# Side-chain recognition between a minibinder and an ArsR family regulator

The target, an ArsR family transcriptional regulator from Pseudomonadota: MNPEVMRASSAQAARVMQLLSHPDRLLILCLLSEGEFTVGEIEQRLELHQPMLSQHLNRLRQQNLVSTRREGKYIHYQLADERTEKIMNLLYSLYCHNAKSVETSV

The starting design, a 73-residue minibinder: MSPEEIKKLEEKKELIEALLTATSTILAELLAGIAEFIPPEENTPETRQYDRDAIAKLTKTYEETVAKLEAAQ

Here is the predicted structure of the unmutated complex.
């Protein structure tokens, strides 16, 4: 493998693993692996309080793990790119096993 | 196994290698007290155990992926 490609892949992987070390950020990334959500939906689904939720989302966005899309007055969060999706898909079966438990009401 | 399936397994293998490298480095830095990008309050026994468990899970998945690639070749 080209050393430049390996270094870029390692940097993104390092950012994912660093940010997953916080349980709230793990929950956020697990939720976003399932689709797009607004801040209010994330707050309600995960029962995370402001301003901590916004701080976590800002860190994830600054590290390019999540991105935003405006739809009217709402901002939707989603996983930032295909590689982040592949990382989270691999990690989902290892760490997000409780995703169905979090979504117990439906 | 199709060429597309082999390519996906090779991509998965590379991804696991990157994740193992990243997690091993993070754990080593946490143990040494020099983790630059992790706030000190997040350097806990639970965080270090999370990293050890991640390494174990990723290593198992890596070995399975390599075995599939070797069987296809």
């Amino acid at each position: 493998m080209n050393p430049e490609v390996m270094r870029a892949s390692s940097a993104q992987a390092a950012r994912v693993m660093q940010l997953l070390s916080h349980p709230d950020r793990l929950l956020i990334l697990c939720l976003l692996s399932e689709g797009e959500f607004t801040v209010g939906e994330i707050e309600q689904r995960l029962e995370l309080h402001q301003p901590m939720l916004s701080q976590h989302l800002n860190r994830l966005r600054q590290q390019n793990l999540v991105s935003t899309r405006r739809e009217g007055k709402y901002i939707h969060y989603q996983l930032a790119d295909e590689r982040t999706e592949k990382i989270m898909n691999l990690l989902y079966s290892l760490y997000c096993h409780n995703a169905k438990s979090v979504e117990t009401s439906v | 196994m199709s060429p597309e399936e082999i390519k996906k397994l090779e991509e998965k293998k590379e991804l696991i290698e990157a994740l193992l490298t990243a997690t091993s480095t993070i754990l080593a830095e946490l143990l040494a007290g020099i983790a630059e990008f992790i706030p000190p309050e997040e350097n806990t026994p639970e965080t270090r155990q999370y990293d050890r468990d991640a390494i174990a899970k990723l290593t198992k998945t890596y070995e399975e992926t390599v075995a599939k690639l070797e069987a296809a070749q």

The site is mostly helical. The binder's first helix lays L15, I16, L19, A22 and I26 against a largely nonpolar target surface that includes A13, A14, M17, I87 and L90. In the binder's loop, I38 meets target Q18, and E42 forms salt bridges with target R25 and R59. From the second helix, Y50 contacts target L20 and Y95, and K57 also rests on that tyrosine.

All structures and outcomes described here are computed predictions, plausible but unverified by measurement. Each candidate is made from, and compared with, the best design so far, called the incumbent.

## A18I

With A18I, predicted binding improves relative to the starting design. The alanine, in the first helix, only grazes target S9, A13 and R83, whereas isoleucine packs against target S10. The larger nonpolar group probably covers surface that a methyl cannot reach. Elsewhere, binder T23, F37 and T47 gain contacts with target M17, Q18 and S21, respectively, while binder L15 leaves target K86. This candidate becomes the incumbent.

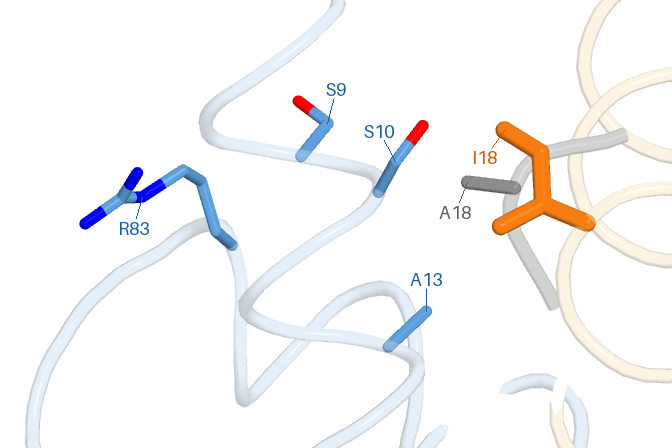
A18I, with the old side chain in gray, the new one in orange, and target S9, S10, A13 and R83 in blue. Dashes in these pictures mark polar contacts in a single prediction; a bond that most other predictions lack is treated as absent in the text.

## I38L, D53M and K57I

Consider I38L, D53M and K57I: together they hurt predicted binding. In the incumbent, I38 and D53 lie at the margins of target Q18 and Y95, while K57 lies against target L94 and Y95. The candidate cannot be placed reliably on the target. Isoleucine may lack the lysine's reach, but no single change can be blamed.

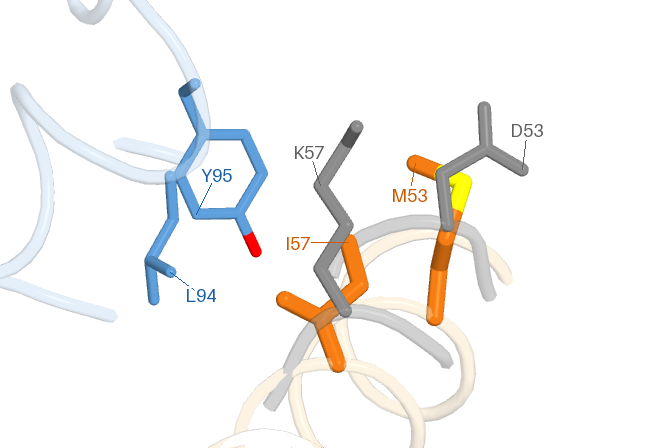
K57I and D53M beside target L94 and Y95.

## I18Y, A22S and E42D

The combination of I18Y, A22S and E42D appears to compromise modelled binding severely. It alters the binder residues that meet target S10, target A14 and the target's R25 and R59 pair, and no dependable bound arrangement emerges. Tyrosine adds bulk, serine puts a hydroxyl at a nonpolar contact, and aspartate holds its charge one methylene closer to the backbone. Any of these could contribute.

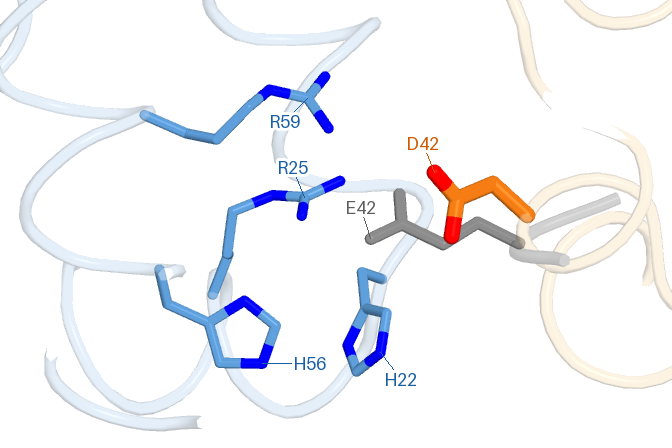
E42D, overlaid on the incumbent's pose, with target H22, R25, H56 and R59.

## I38Y, E42H and Y50L

Bearing I38Y, E42H and Y50L, the binder is predicted to bind far less strongly. Histidine removes the negative charge facing target R25 and R59, and leucine replaces a ring that lies against target L20, S21 and Y95. Both are plausible costs, although the new contacts are too uncertain to read.

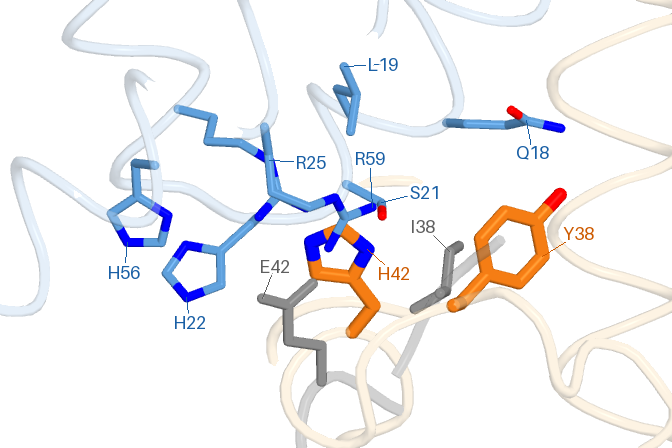
E42H and I38Y, overlaid on the incumbent's pose, near target Q18, S21, H22, R25 and R59.

## E42Q

On its own, E42Q seems to hurt predicted binding greatly. The loop glutamate rests on target H22 and pairs with target R25 and R59; with glutamine, the binder has no well-defined placement. Glutamine keeps nearly the same size and can still form hydrogen bonds, so the likely requirement is the negative charge itself.

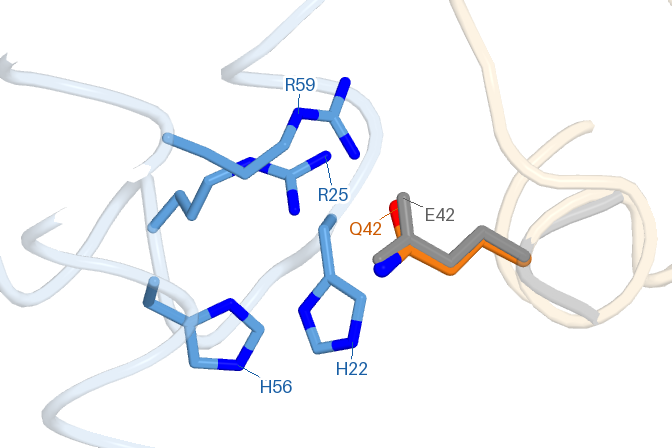
E42Q, overlaid on the incumbent's pose, with target H22, R25, H56 and R59.

## A22V, I38Y and A54S

Together, A22V, I38Y and A54S push predicted binding sharply downward. In the incumbent, A22 sits against target A14, I38 brushes target Q18, and A54 makes a backbone hydrogen bond to target Y95. Valine might crowd the close approach of two alanines, but with three changes and no trustworthy complex, this remains conjecture.

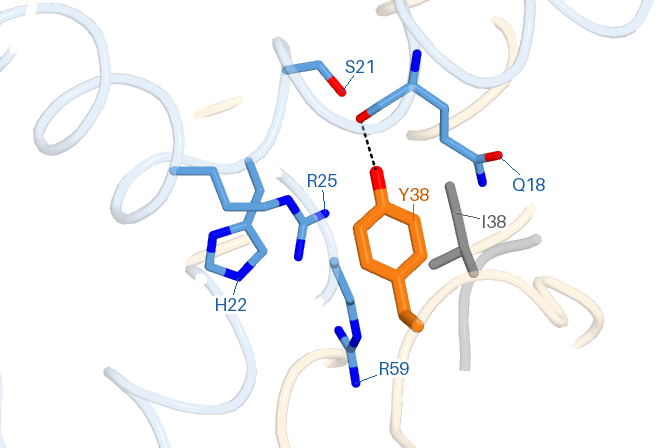
I38Y among target Q18, S21, H22, R25 and R59.

## L15F, F37L and Y50N

With L15F, F37L and Y50N, predicted binding is much weakened relative to the incumbent. Beforehand, binder L15 contacts target I87 and L90, binder F37 contacts target Q18 and makes a backbone hydrogen bond to target R59, and binder Y50 covers target L20. The candidate's geometry is uncertain. Extra bulk at position 15 and a short polar amide at position 50 are both possible liabilities.

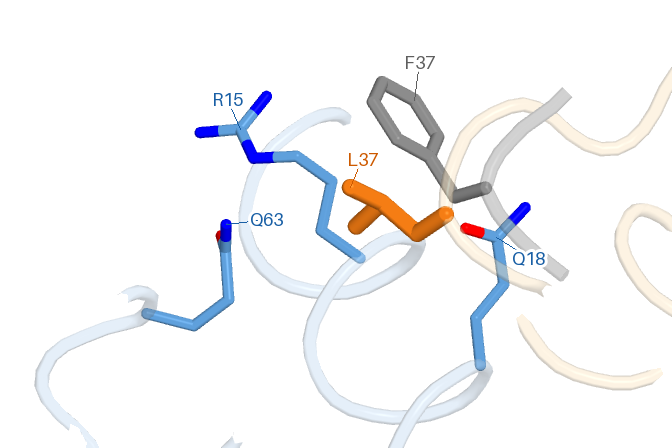
F37L with target R15, Q18 and Q63.

## I18T, T47Y and A54W

Take I18T, T47Y and A54W: the set hurts computed binding. Threonine at position 18 retains only a glancing contact with target S10, while tyrosine at position 47 still meets target S21. Tryptophan trades the backbone hydrogen bond at position 54 for packing against target M17, L91 and Y95. Binder T61 gains target L94, and binder I16 loses target L90. Looser packing along the first helix may outweigh the additions along the second.

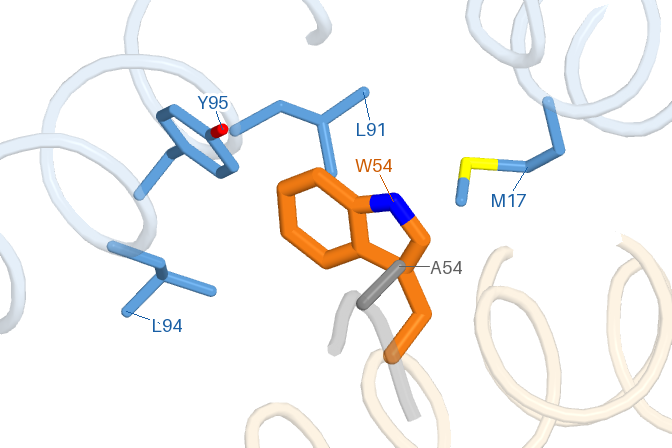
A54W with target M17, L91, L94 and Y95.

## K57R

In the model, K57R appears to compromise binding. Arginine preserves the lysine's packing against target L94 and Y95 and adds a hydrogen bond to the backbone of that leucine. Binder I18 also picks up target S9. These contacts do not explain the decline.

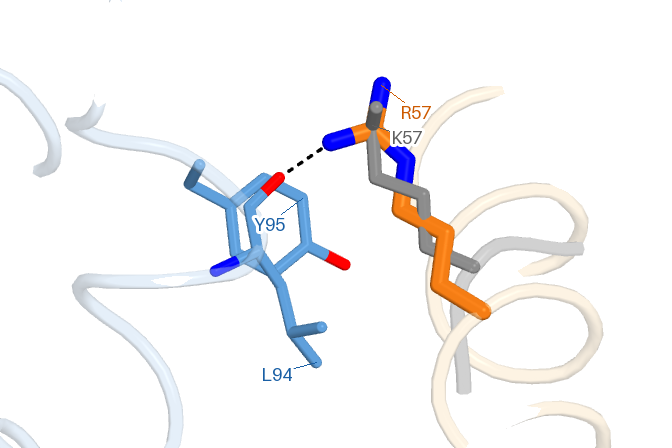
K57R beside target L94 and Y95.

## D51F

Bearing D51F, the binder is expected to bind more strongly. The aspartate, in the second helix, scarcely reaches target S21, whereas phenylalanine spreads over target M17, Q18 and S21. A neutral ring plausibly suits this uncharged patch better than a carboxylate, which is costly to strip of water. Binder I18 and L19 gain target S9 and L90, while binder T23 and T47 lose their packing with target M17 and S21. D51F joins A18I in the incumbent.

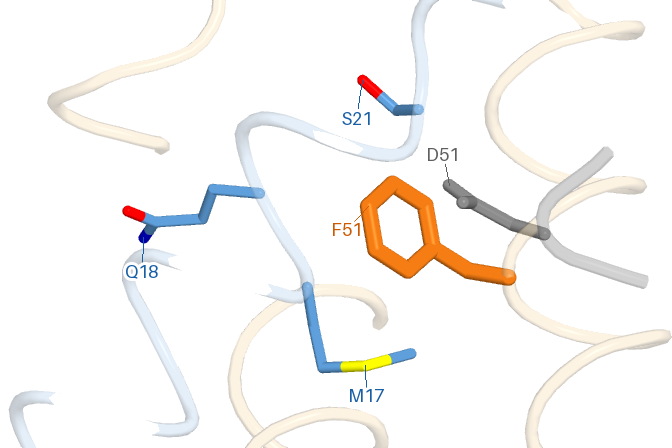
D51F with target M17, Q18 and S21.

## A54M

A54M seems roughly neutral for predicted binding. Alanine now only skims target M17 and Y95; methionine packs against both and makes a backbone hydrogen bond to the tyrosine. Binder I38 and E42 gain contacts with target S21, and binder T23 regains target M17, but binder I26 and Y50 lose target A14 and S21. The gains and losses may cancel, and the incumbent keeps its alanine.

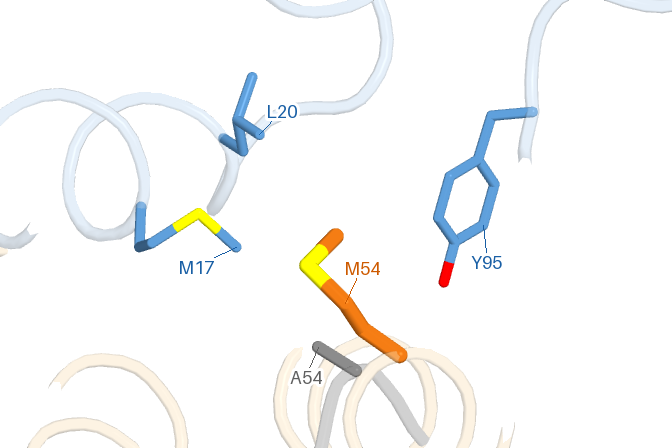
A54M with target M17, L20 and Y95.

## F51H

F51H leaves predicted binding essentially where it was. Histidine keeps the contact with target M17 but not those with target Q18 and S21. Binder T23 gains target M17, and binder I18 loses target S10. The tolerance suggests that a ring against the methionine, or simply the absence of aspartate's charge, is what matters here. The incumbent retains F51.

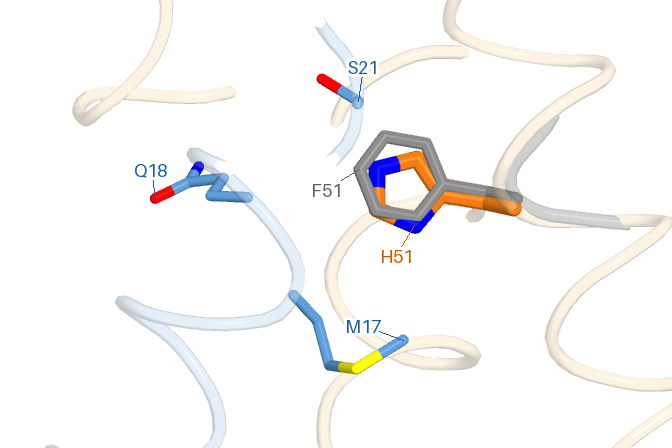
F51H with target M17, Q18 and S21.

## L15F

With L15F alone, predicted binding is greatly weakened relative to the incumbent. Phenylalanine keeps the leucine's partners, target I87 and L90, and adds target K86, while binder K12 gains target L90. The contacts offer no clear reason for the loss. Perhaps a broad, rigid ring fits between these helices less comfortably than leucine does.

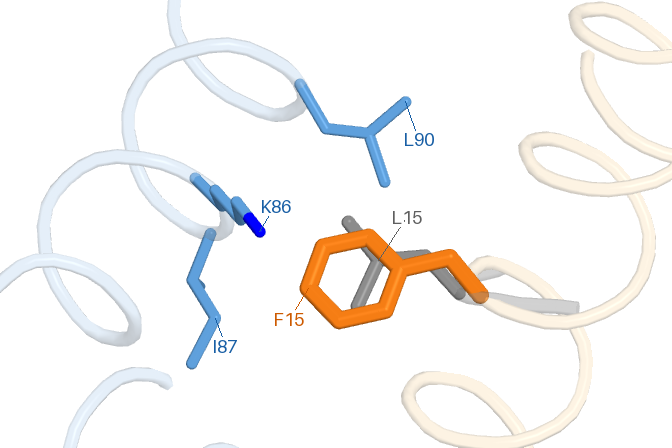
L15F with target K86, I87 and L90.

## E14Y, L19W and L58W

Consider E14Y, L19W and L58W, which together hurt modelled binding badly. In the incumbent, L19 nestles among target A13, M17 and L90, E14 lightly touches target M1, and L58 skirts target M17, L90, L91 and L94. No reliable complex is obtained. Two tryptophans directed at the same patch may overfill it, though neither is tested alone.

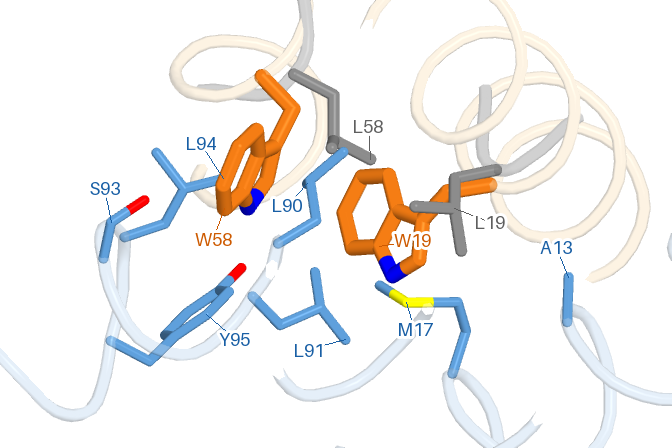
L19W and L58W, overlaid on the incumbent's pose, near target A13, M17, L90, L91 and L94.

## E14I, F37G and Y50F

The combination of E14I, F37G and Y50F appears to boost predicted binding greatly. Isoleucine packs against target M1, which glutamate hardly reached. Glycine gives up most of the contact between position 37 and target Q18. Without its hydroxyl, the ring at position 50 keeps target L20 and Y95 and exchanges target S21 for L26. Binder K12, T23 and I38 gain target L90, M17 and S21, respectively, while binder I26 loses target A14.

Better nonpolar matching and a more pliable loop could both help, but their contributions cannot be separated. All three changes enter the incumbent.

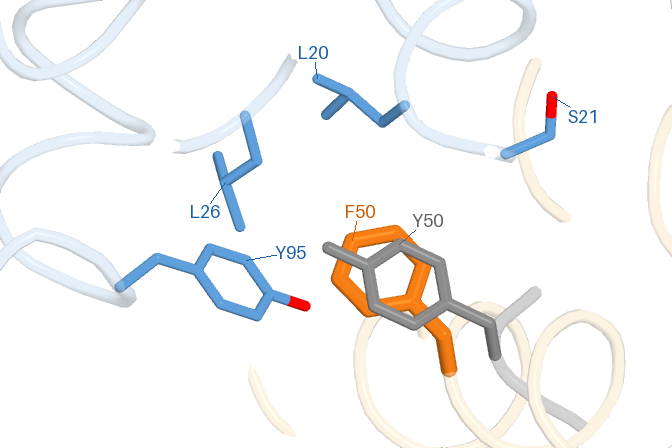
Y50F with target L20, S21, L26 and Y95.

## P39D, T47N and L58M

Bearing P39D, T47N and L58M, the binder is predicted to bind much less strongly. Aspartate replaces the proline's packing against target R59 with a salt bridge. Asparagine keeps the threonine's hydrogen bond to the backbone of target S21 but loses its packing there, and methionine nearly gives up the leucine's contact with target L94. The new charge pair may not repay the lost packing or the loss of proline's restraint on the loop.

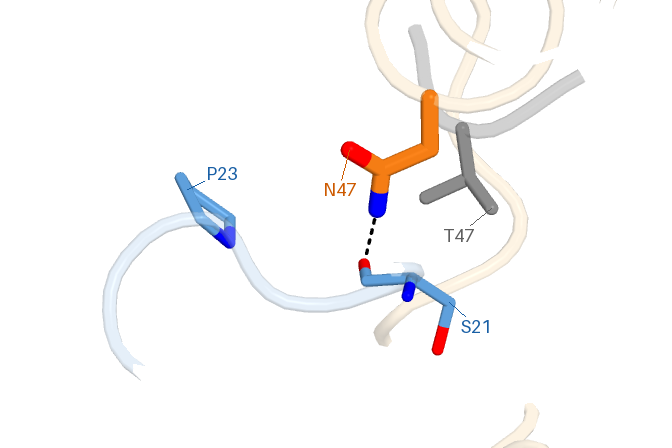
T47N beside target S21 and P23.

## T23Y, P39Q and D53M

T23Y, P39Q and D53M together seem very damaging to computed binding. In the incumbent, T23 contacts target M17, P39 contacts target R59, and D53 is peripheral to target Y95. The candidate's placement is unresolved. Tyrosine could be too large beside a methionine already surrounded by binder side chains, but the other changes may matter too.

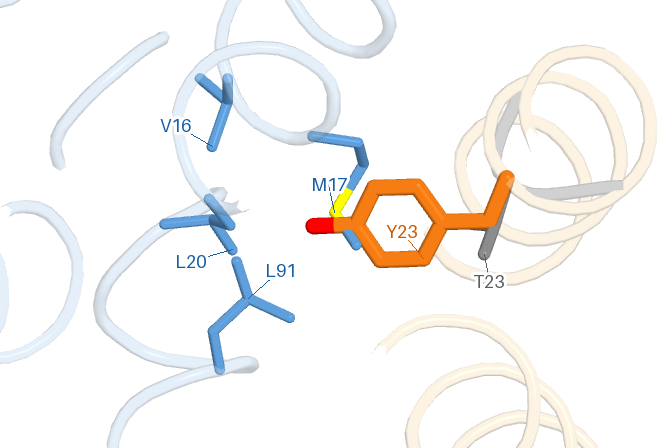
T23Y, overlaid on the incumbent's pose, with target V16, M17, L20 and L91.

## I18N, P39Q and F51V

Together, I18N, P39Q and F51V push predicted binding steeply downward. They replace the isoleucine against target S9 and S10, the proline against target R59, and the ring against target M17 and S21. Lost packing in several places is a reasonable inference, though there is no dependable bound structure to confirm it.

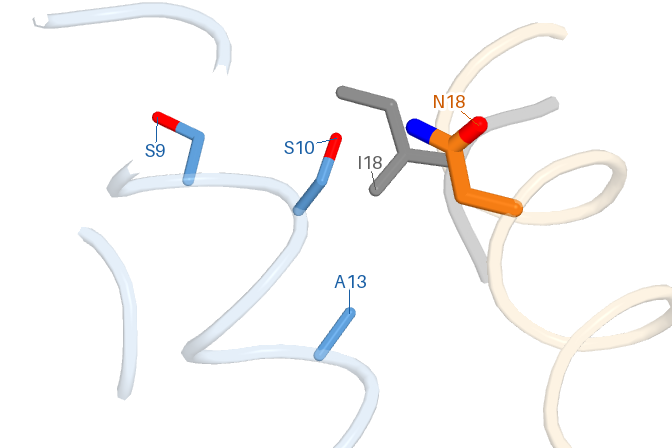
I18N with target S9, S10 and A13.

## The design with E14I, A18I, F37G, Y50F and D51F

The best design of the series, predicted to bind far better than the starting design: MSPEEIKKLEEKKILIEILLTATSTILAELLAGIAEGIPPEENTPETRQFFRDAIAKLTKTYEETVAKLEAAQ

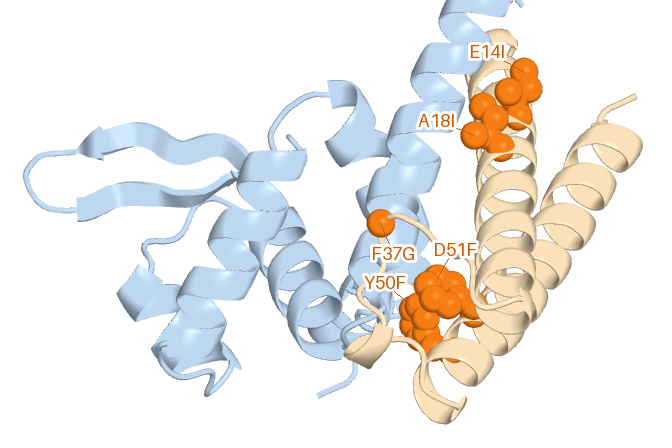
The whole final complex, with the target in pale blue, the binder in pale orange, and side chains that differ from the start as orange spheres.

## What this target wants from a binder

In the binder's loop, the predictions favor glutamate at position 42, facing target R25 and R59; even its neutral amide is a poor substitute. Binder I38 and P39 pack alongside it, and position 37 can do without a ring in the final combination.

Along the binder's first helix, they favor mostly aliphatic side chains: isoleucine at 18 against target S9 and S10, and leucine rather than phenylalanine at 15 against target I87 and L90. Binder I14, I16, L19, A22, T23 and I26 extend this face, although none is tested individually.

On the second helix, the favored design places rings at positions 50 and 51. Binder F50 meets target L20, L26 and Y95, while either phenylalanine or histidine at 51 serves against target M17. Lysine is preferred to arginine at 57.

The predictions argue against neutralizing binder E42 and, less directly, against large aromatics at binder positions 19, 23 and 58. Nor do they reward added contacts as such: L15F, A54M and K57R each add some without improving predicted binding.